Student: The target is an RNase III domain-containing protein from Aspergillaceae.

Target sequence: MIPRYGTYHSLDWRFITFNQYRMEPELECLIGYHFQDRGLMDEALEEVGPGTAGNERLALLGDTILSLMLLRRWYCEGNTTEQGTNLLQAYACNKYLTSRAKALGLQKFIHQRLDLERGVPDHALATMVEAILGAVWLDSEENLRKVNNVMSKISLYPANLNDCT

Starting minibinder sequence: PPETEEEKLRRDHREWGEEALPKWYEILAEAKAMLKEFAESGEFSPEELAEMRKQYREFEAMVERVAREQ

Backbone model:
């Protein structure tokens, strides 16, 4: 009998499920963006660890993009600088980003490593949200409309902050 | 006249689906072919095959839902 394991995937075949095939489309459906560069999507989902920065470079970029998107709407509405500062403190903070990631179940998309002793810390979830935004911005060739769509889809804007841009 | 927020969201959702759906149909076809090969191999229990078929149907339903929203 010819082994089938090498034809499709690596070797723990009895526990391989079609979930691996649907994980990327499921993420794309949740965030409302289709990646052209799979490497960017993979990087955004990579948790930091020994010997790897993981997704932290994308997250640093995405942190800036998140603040920009919030402030674009704030500026367009003509709100005060105090309101802008308060907006960033409330919606560009790790606490809010973590709550949104948990509500969406984004923890299931973090690329697992052989080190199963670690849980997924809340900080890692916030970092992944930022990394996804950075990845979308890069993959879309700096298209802020695509970033705006992702932010709306995963509810990163406050309900009363309208898109008037 | 400028687009409303709802019109922008509807356009963005349509464009997203037009970019994603062709790739997702390719993945569905690959998954269906793999499921057929697994079923024919005799290497999996009926319970394992049923779980794989259930996962395939859930994925297919997601793709069809997105397609209907276009």
């Amino acid at each position: 009998m010819i082994p089938r394991y090498g034809t499709y995937h690596s070797l723990d075949w009895r526990f391989i499920t079609f979930n691996q095939y649907r994980m990327e489309p499921e993420l794309e459906c949740l965030i409302g963006y289709h990646f052209q560069d799979r490497g960017l999507m993979d990087e955004a989902l990579e948790e930091v660890g020994p010997g790897t920065a993981g997704n932290e470079r994308l997250a640093l970029l995405g942190d800036t993009i998140l603040s920009l998107m919030l402030l674009r709407r704030w500026y367009c509405e003509g709100n005060t600088t105090e309101q802008g500062t308060n907006l960033l403190q409330a919606y560009a903070c790790n606490k809010y980003l973590t709550s949104r990631a948990k509500a969406l179940g984004l923890q299931k998309f973090i690329h697992q490593r052989l080190d199963l002793e670690r849980g997924v810390p809340d900080h890692a979830l916030a970092t992944m949200v930022e990394a996804i935004l950075g990845a979308v911005w890069l993959d879309s060739e700096e298209n802020l409309r695509k970033v705006n769509n992702v932010m709306s889809k995963i509810s990163l804007y406050p309900a009363n902050l309208n898109d008037c841009t | 006249p400028p687009e409303t927020e709802e019109e922008k969201l509807r356009r963005d959702h349509r464009e997203w689906g037009e970019e994603a759906l062709p790739k997702w149909y390719e993945i569905l076809a690959e998954a269906k072919a793999m499921l057929k090969e697994f079923a024919e191999s005799g290497e999996f229990s009926p319970e394992e095959l049923a779980e794989m078929r259930k996962q395939y149907r859930e994925f297919e339903a997601m793709v069809e839902r997105v397609a209907r929203e276009q």

Tutor: All structures and outcomes here are computed predictions, untested by experiment.

Student: The binder's Met62 rests against the target's Pro25, Glu26 and Cys29. Would phenylalanine in its place be expected to raise or lower binding?

Tutor: Lower it, the prediction says. The ring reaches the same residues, but the binder's Gln55 loses a hydrogen bond to the target's Arg22. Flexible methionine may fit more easily.

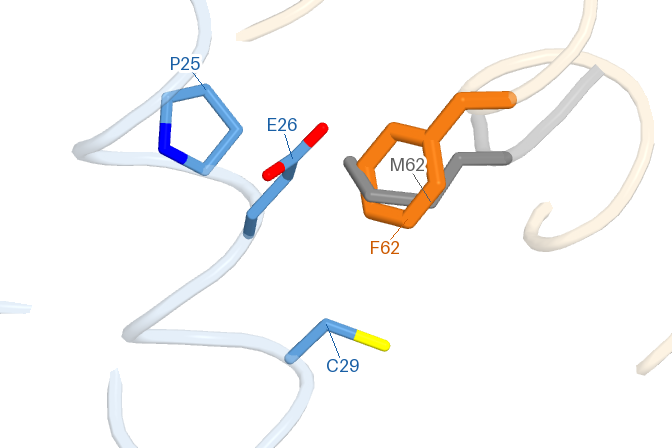
Phenylalanine in place of Met62 near Pro25, Glu26 and Cys29, with the old side chain gray, the new one orange and target residues blue. The close-ups each come from a single predicted structure, whose polar contacts are dashed; some don't hold up in repeat predictions, and the text doesn't count them.

Student: Val66 only grazes the target's Cys29. Is isoleucine in its place predicted to favor binding or disfavor it?

Tutor: It is predicted to disfavor it. No reliable bound arrangement emerges, and so faint a contact doesn't explain why.

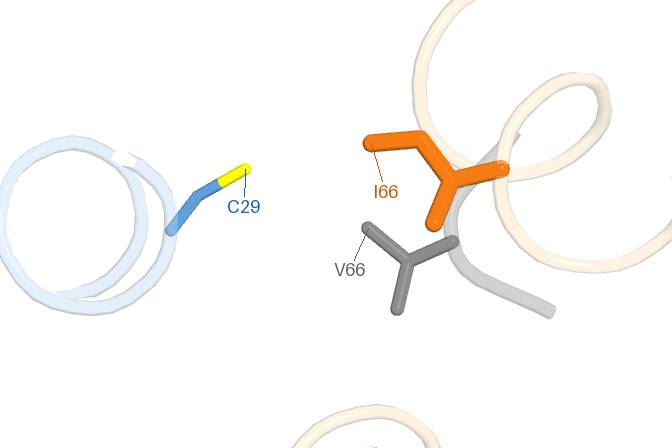
Isoleucine in place of Val66, overlaid on the earlier pose near the target's Cys29.

Student: Leu35 lies against the target's Phe18. Is alanine in its place beneficial, detrimental or neutral?

Tutor: Detrimental, as modeled, and the binder's position becomes uncertain. Alanine is probably too short to cover that ring.

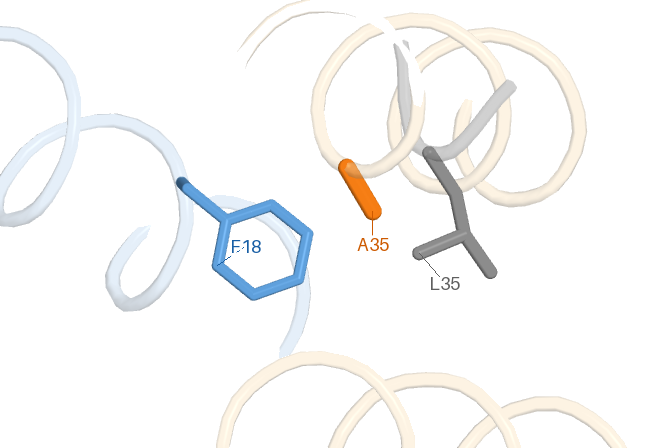
Alanine in place of Leu35, beside the target's Phe18.

Student: Glu15 forms salt bridges with the target's Arg145 and Lys146. Would methionine in its place raise or lower predicted binding?

Tutor: It is expected to lower it sharply. The design has no dependable pose, presumably because uncharged methionine cannot pair with those positive charges.

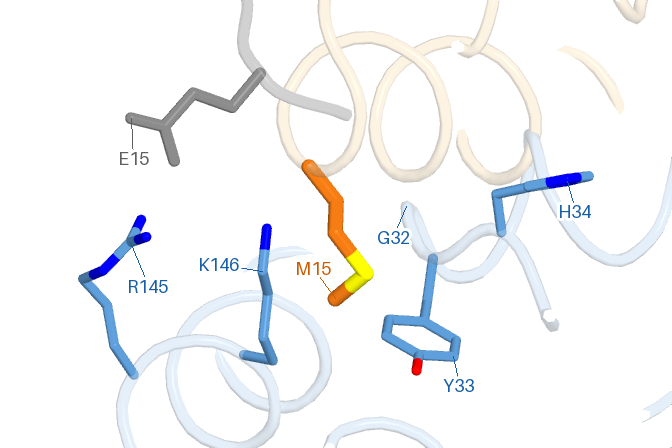
Methionine in place of Glu15, overlaid on the earlier pose near the target's Arg145 and Lys146.

Student: Ile27, in the first helix, touches the target's Tyr21 and Pro25. Is asparagine in its place expected to favor binding?

Tutor: It strongly favors predicted binding, and this becomes the working design. Asn27 keeps that packing and hydrogen-bonds to Tyr21's backbone, which isoleucine's side chain cannot do. That bond plausibly anchors the helix. The binder's Met34 also gains contact with the target's Arg14 and Thr17, although polar links to the target's Arg22 are lost.

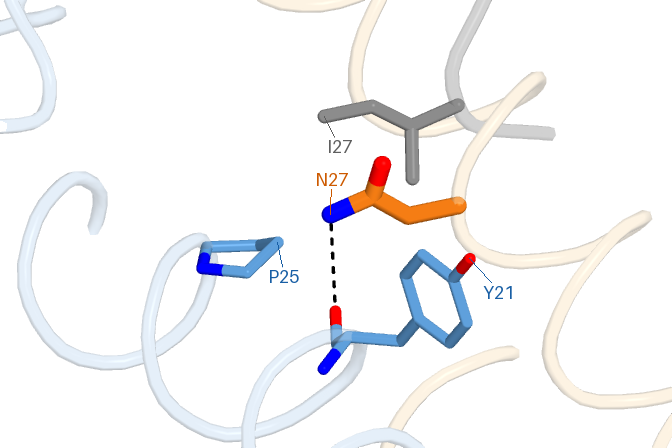
Asparagine in place of Ile27, beside the target's Tyr21 and Pro25.

Student: In this working design, Lys8 leans on the target's Arg145. How would you label arginine in its place?

Tutor: Very detrimental, by prediction. Arg8 forms a salt bridge with the target's Asp163 instead, while the binder's Asn27 loses touch with the target's Pro25. The new pairing may pull the helix out of position.

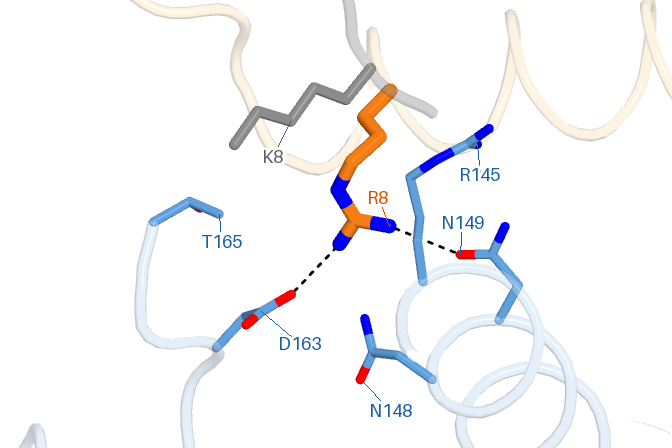
Arginine in place of Lys8, with the target's Arg145 and Asp163.

Student: Glu5 has no steady contact with the target. Would arginine in its place be expected to raise or lower binding?

Tutor: Lower it, as predicted here. Arg5 pairs with the target's Asp163, and the binder's Lys8 leaves the target's Arg145. Again, a bridge to Asp163 seems not to repay the rearrangement.

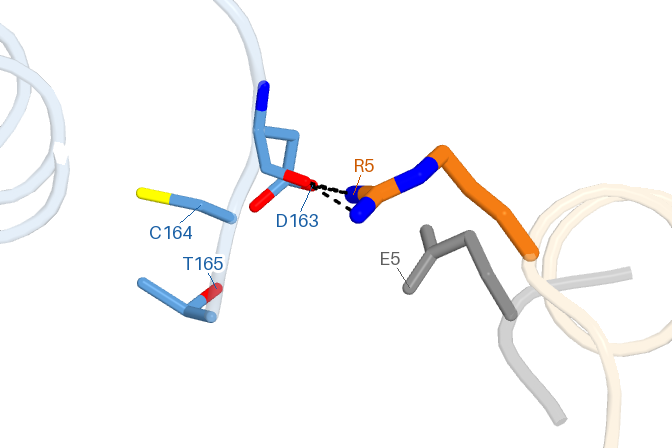
Arginine in place of Glu5, near the target's Asp163.

Student: The binder's Asp12 makes a salt bridge with the target's Arg145 and a hydrogen bond with its Asn149. Does asparagine in its place favor predicted binding?

Tutor: It heavily disfavors it in the prediction, leaving no trustworthy pose. Asparagine is similar in shape and can still hydrogen-bond, so the missing charge is the likely cause.

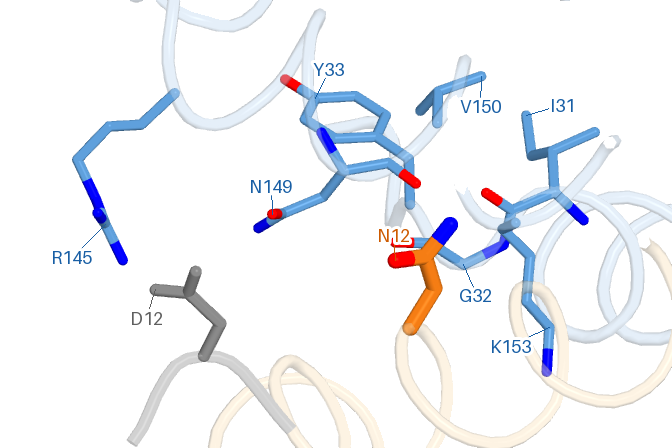
Asparagine in place of Asp12, overlaid on the earlier pose near the target's Arg145 and Asn149.

Student: Glu19 just brushes the target's His34 and Gln36. Is aspartate in its place beneficial, detrimental or neutral?

Tutor: It is predicted to be highly detrimental, with the binder's placement unresolved. Those light contacts don't account for it, though aspartate generally supports a helix less well than glutamate.

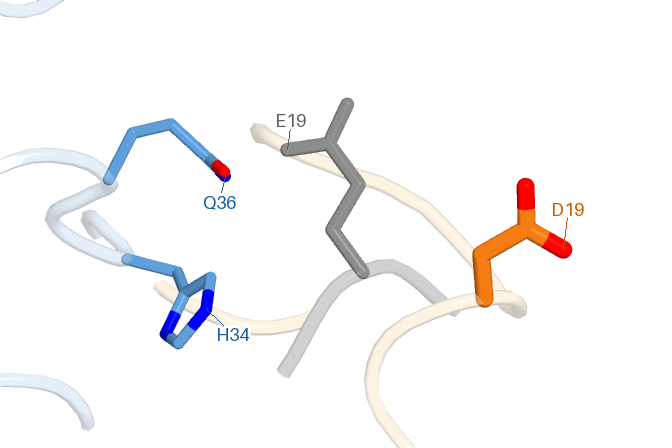
Aspartate in place of Glu19, overlaid on the earlier pose near the target's His34 and Gln36.

Student: Glu43, in the binder's loop, pairs with the target's Arg14 and sits near the target's negative Asp12. Is arginine in its place predicted to raise or lower binding?

Tutor: Lower it considerably, according to the prediction. Arg43 bridges to that aspartate, the binder's Glu37 takes over the target's Arg14, and Asn27 slips off the target's Pro25. Switching partners may shift the binder unfavorably.

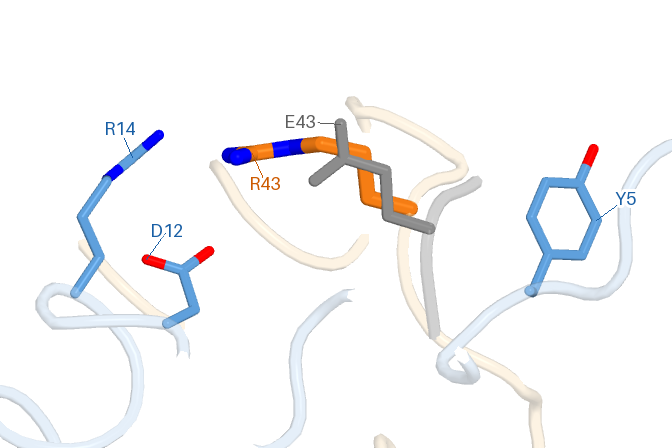
Arginine in place of Glu43, with the target's Asp12 and Arg14.

Student: Phe38 nestles against the target's Arg14 and Phe18. Is aspartate in its place predicted to favor binding?

Tutor: It is expected to disfavor it greatly, and no convincing complex forms. Aspartate could in principle pair with arginine, but this spot probably needs a broad nonpolar surface against Phe18.

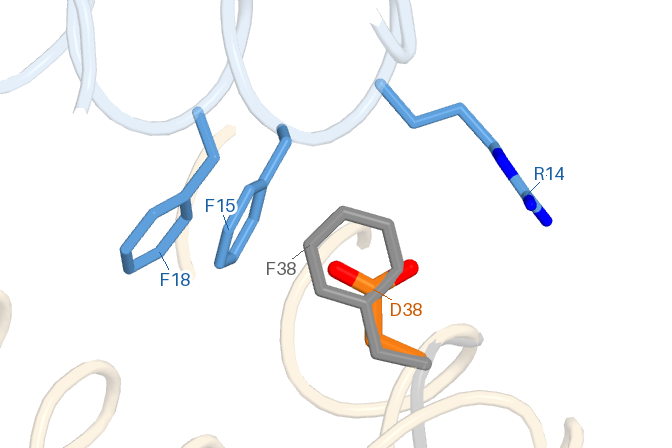
Aspartate in place of Phe38, overlaid on the earlier pose near the target's Arg14 and Phe18.

Student: Ala31 contacts the target's Phe18 and Tyr21. Which label fits isoleucine in its place?

Tutor: Strongly detrimental, as computed. Ile31 also reaches the target's Arg22, but the binder's Asn27 loses the target's Pro25, and Glu43 its bridge to the target's Arg14. The extra bulk may wedge the helices apart.

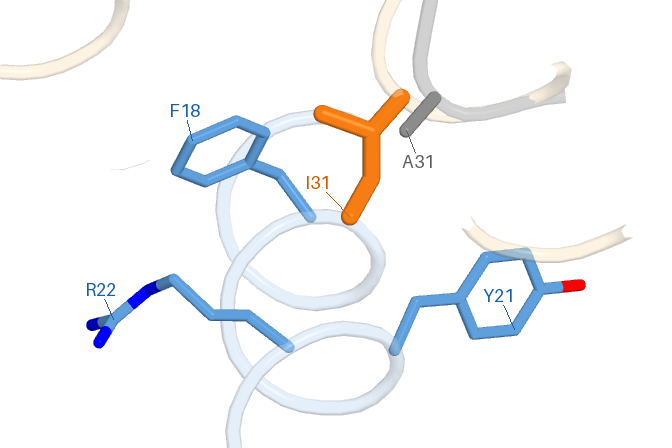
Isoleucine in place of Ala31, among the target's Phe18, Tyr21 and Arg22.

Student: Ala20 sits against the target's His34. Would asparagine in its place be expected to raise or lower binding?

Tutor: It is predicted to lower it a great deal. The binder finds no clear resting place, perhaps because a larger polar group crowds this close contact.

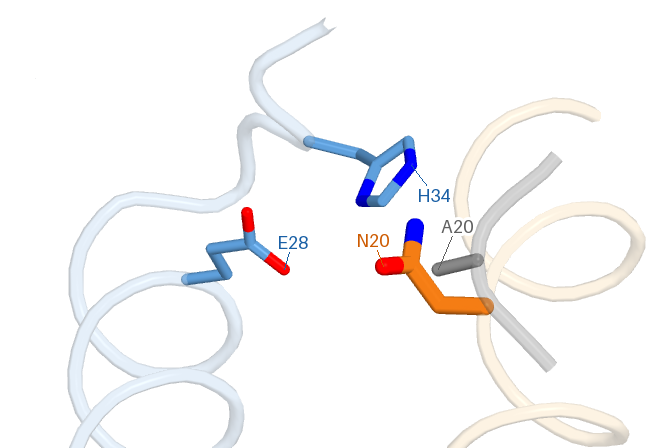
Asparagine in place of Ala20, near the target's Glu28 and His34.

Student: Trp16 rests on the target's Gly32. Is methionine in its place expected to favor binding?

Tutor: It favors it in the prediction, so the working design now carries this change along with Asn27. Met16 touches the target's Gly32 and Tyr33, and the binder's Glu15 regains its salt bridge to the target's Arg145. A slimmer, flexible side chain may let the helix settle against this loop.

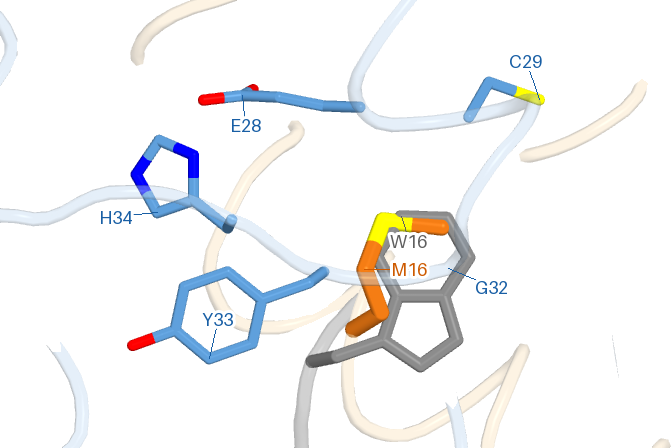
Methionine in place of Trp16, beside the target's Gly32 and Tyr33.

Student: Glu43 still pairs with the target's Arg14. Is lysine in its place beneficial, detrimental or neutral?

Tutor: About neutral for predicted binding, so glutamate stays. Lys43 puts a like charge near Arg14, perhaps offset as the binder's Glu5 hydrogen-bonds to the target's Ser152 and Phe38 meets its Phe15. The salt bridge thus looks dispensable, and charge reversal alone doesn't explain arginine's result, though that design also lacks Met16.

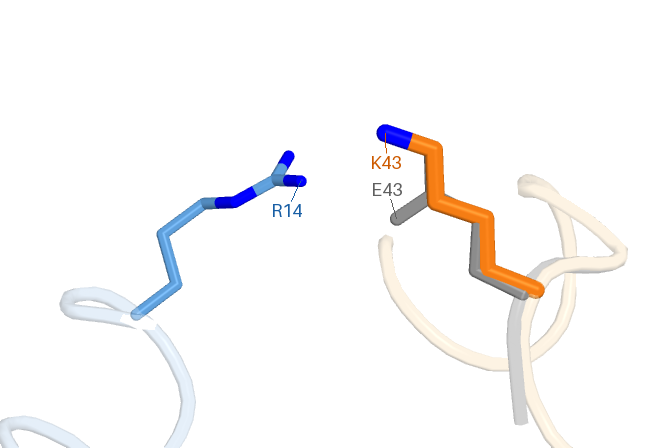
Lysine in place of Glu43, near the target's Arg14.

Student: Ala31 now touches the target's Phe18. Would lysine in its place raise or lower predicted binding?

Tutor: Lower it steeply, the prediction suggests, with no credible pose. Together with isoleucine's result, this points to little spare room here.

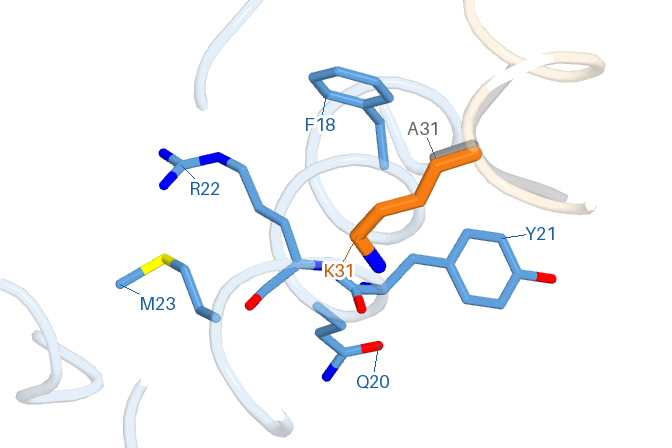
Lysine in place of Ala31, overlaid on the earlier pose near the target's Phe18 and Tyr21.

Student: Which design comes out best overall?

Tutor: The one with asparagine in place of Ile27 and methionine in place of Trp16. It is predicted to bind far better than the starting design, with a confidently modeled interface.

Its sequence: PPETEEEKLRRDHREMGEEALPKWYENLAEAKAMLKEFAESGEFSPEELAEMRKQYREFEAMVERVAREQ

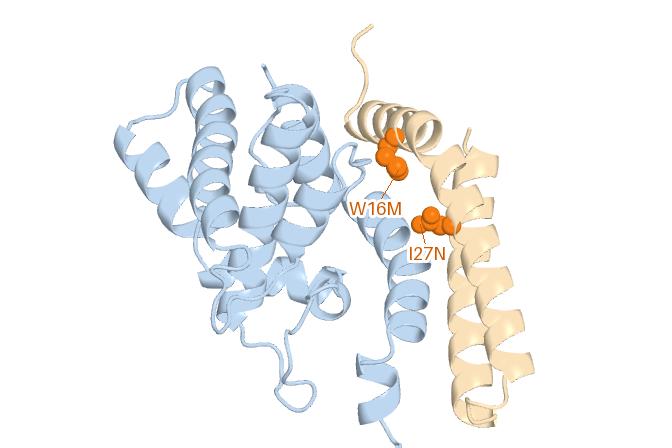
The final complex, with the target pale blue, the binder pale orange and the changed side chains as orange spheres.

Student: So what does this target want from a binder?

Tutor: The predictions favor nonpolar cover for the target's Phe18, from the binder's Leu35 and Phe38, and a hydrogen bond from Asn27 to the backbone of the target's Tyr21. They favor negative charges at binder positions 12 and 15, facing the target's Arg145 and Lys146, flexible methionines at 16 and 62, and small alanines at 20 and 31. The binder's Trp24, Met34 and Phe59 also pack into the interface, but no design changes them.

The predictions argue against crowding those alanines, removing those charges, or placing arginine at binder positions 5, 8 or 43, despite the new salt bridges. Even conservative changes at the lightly touching Glu19 and Val66 are predicted to cost binding.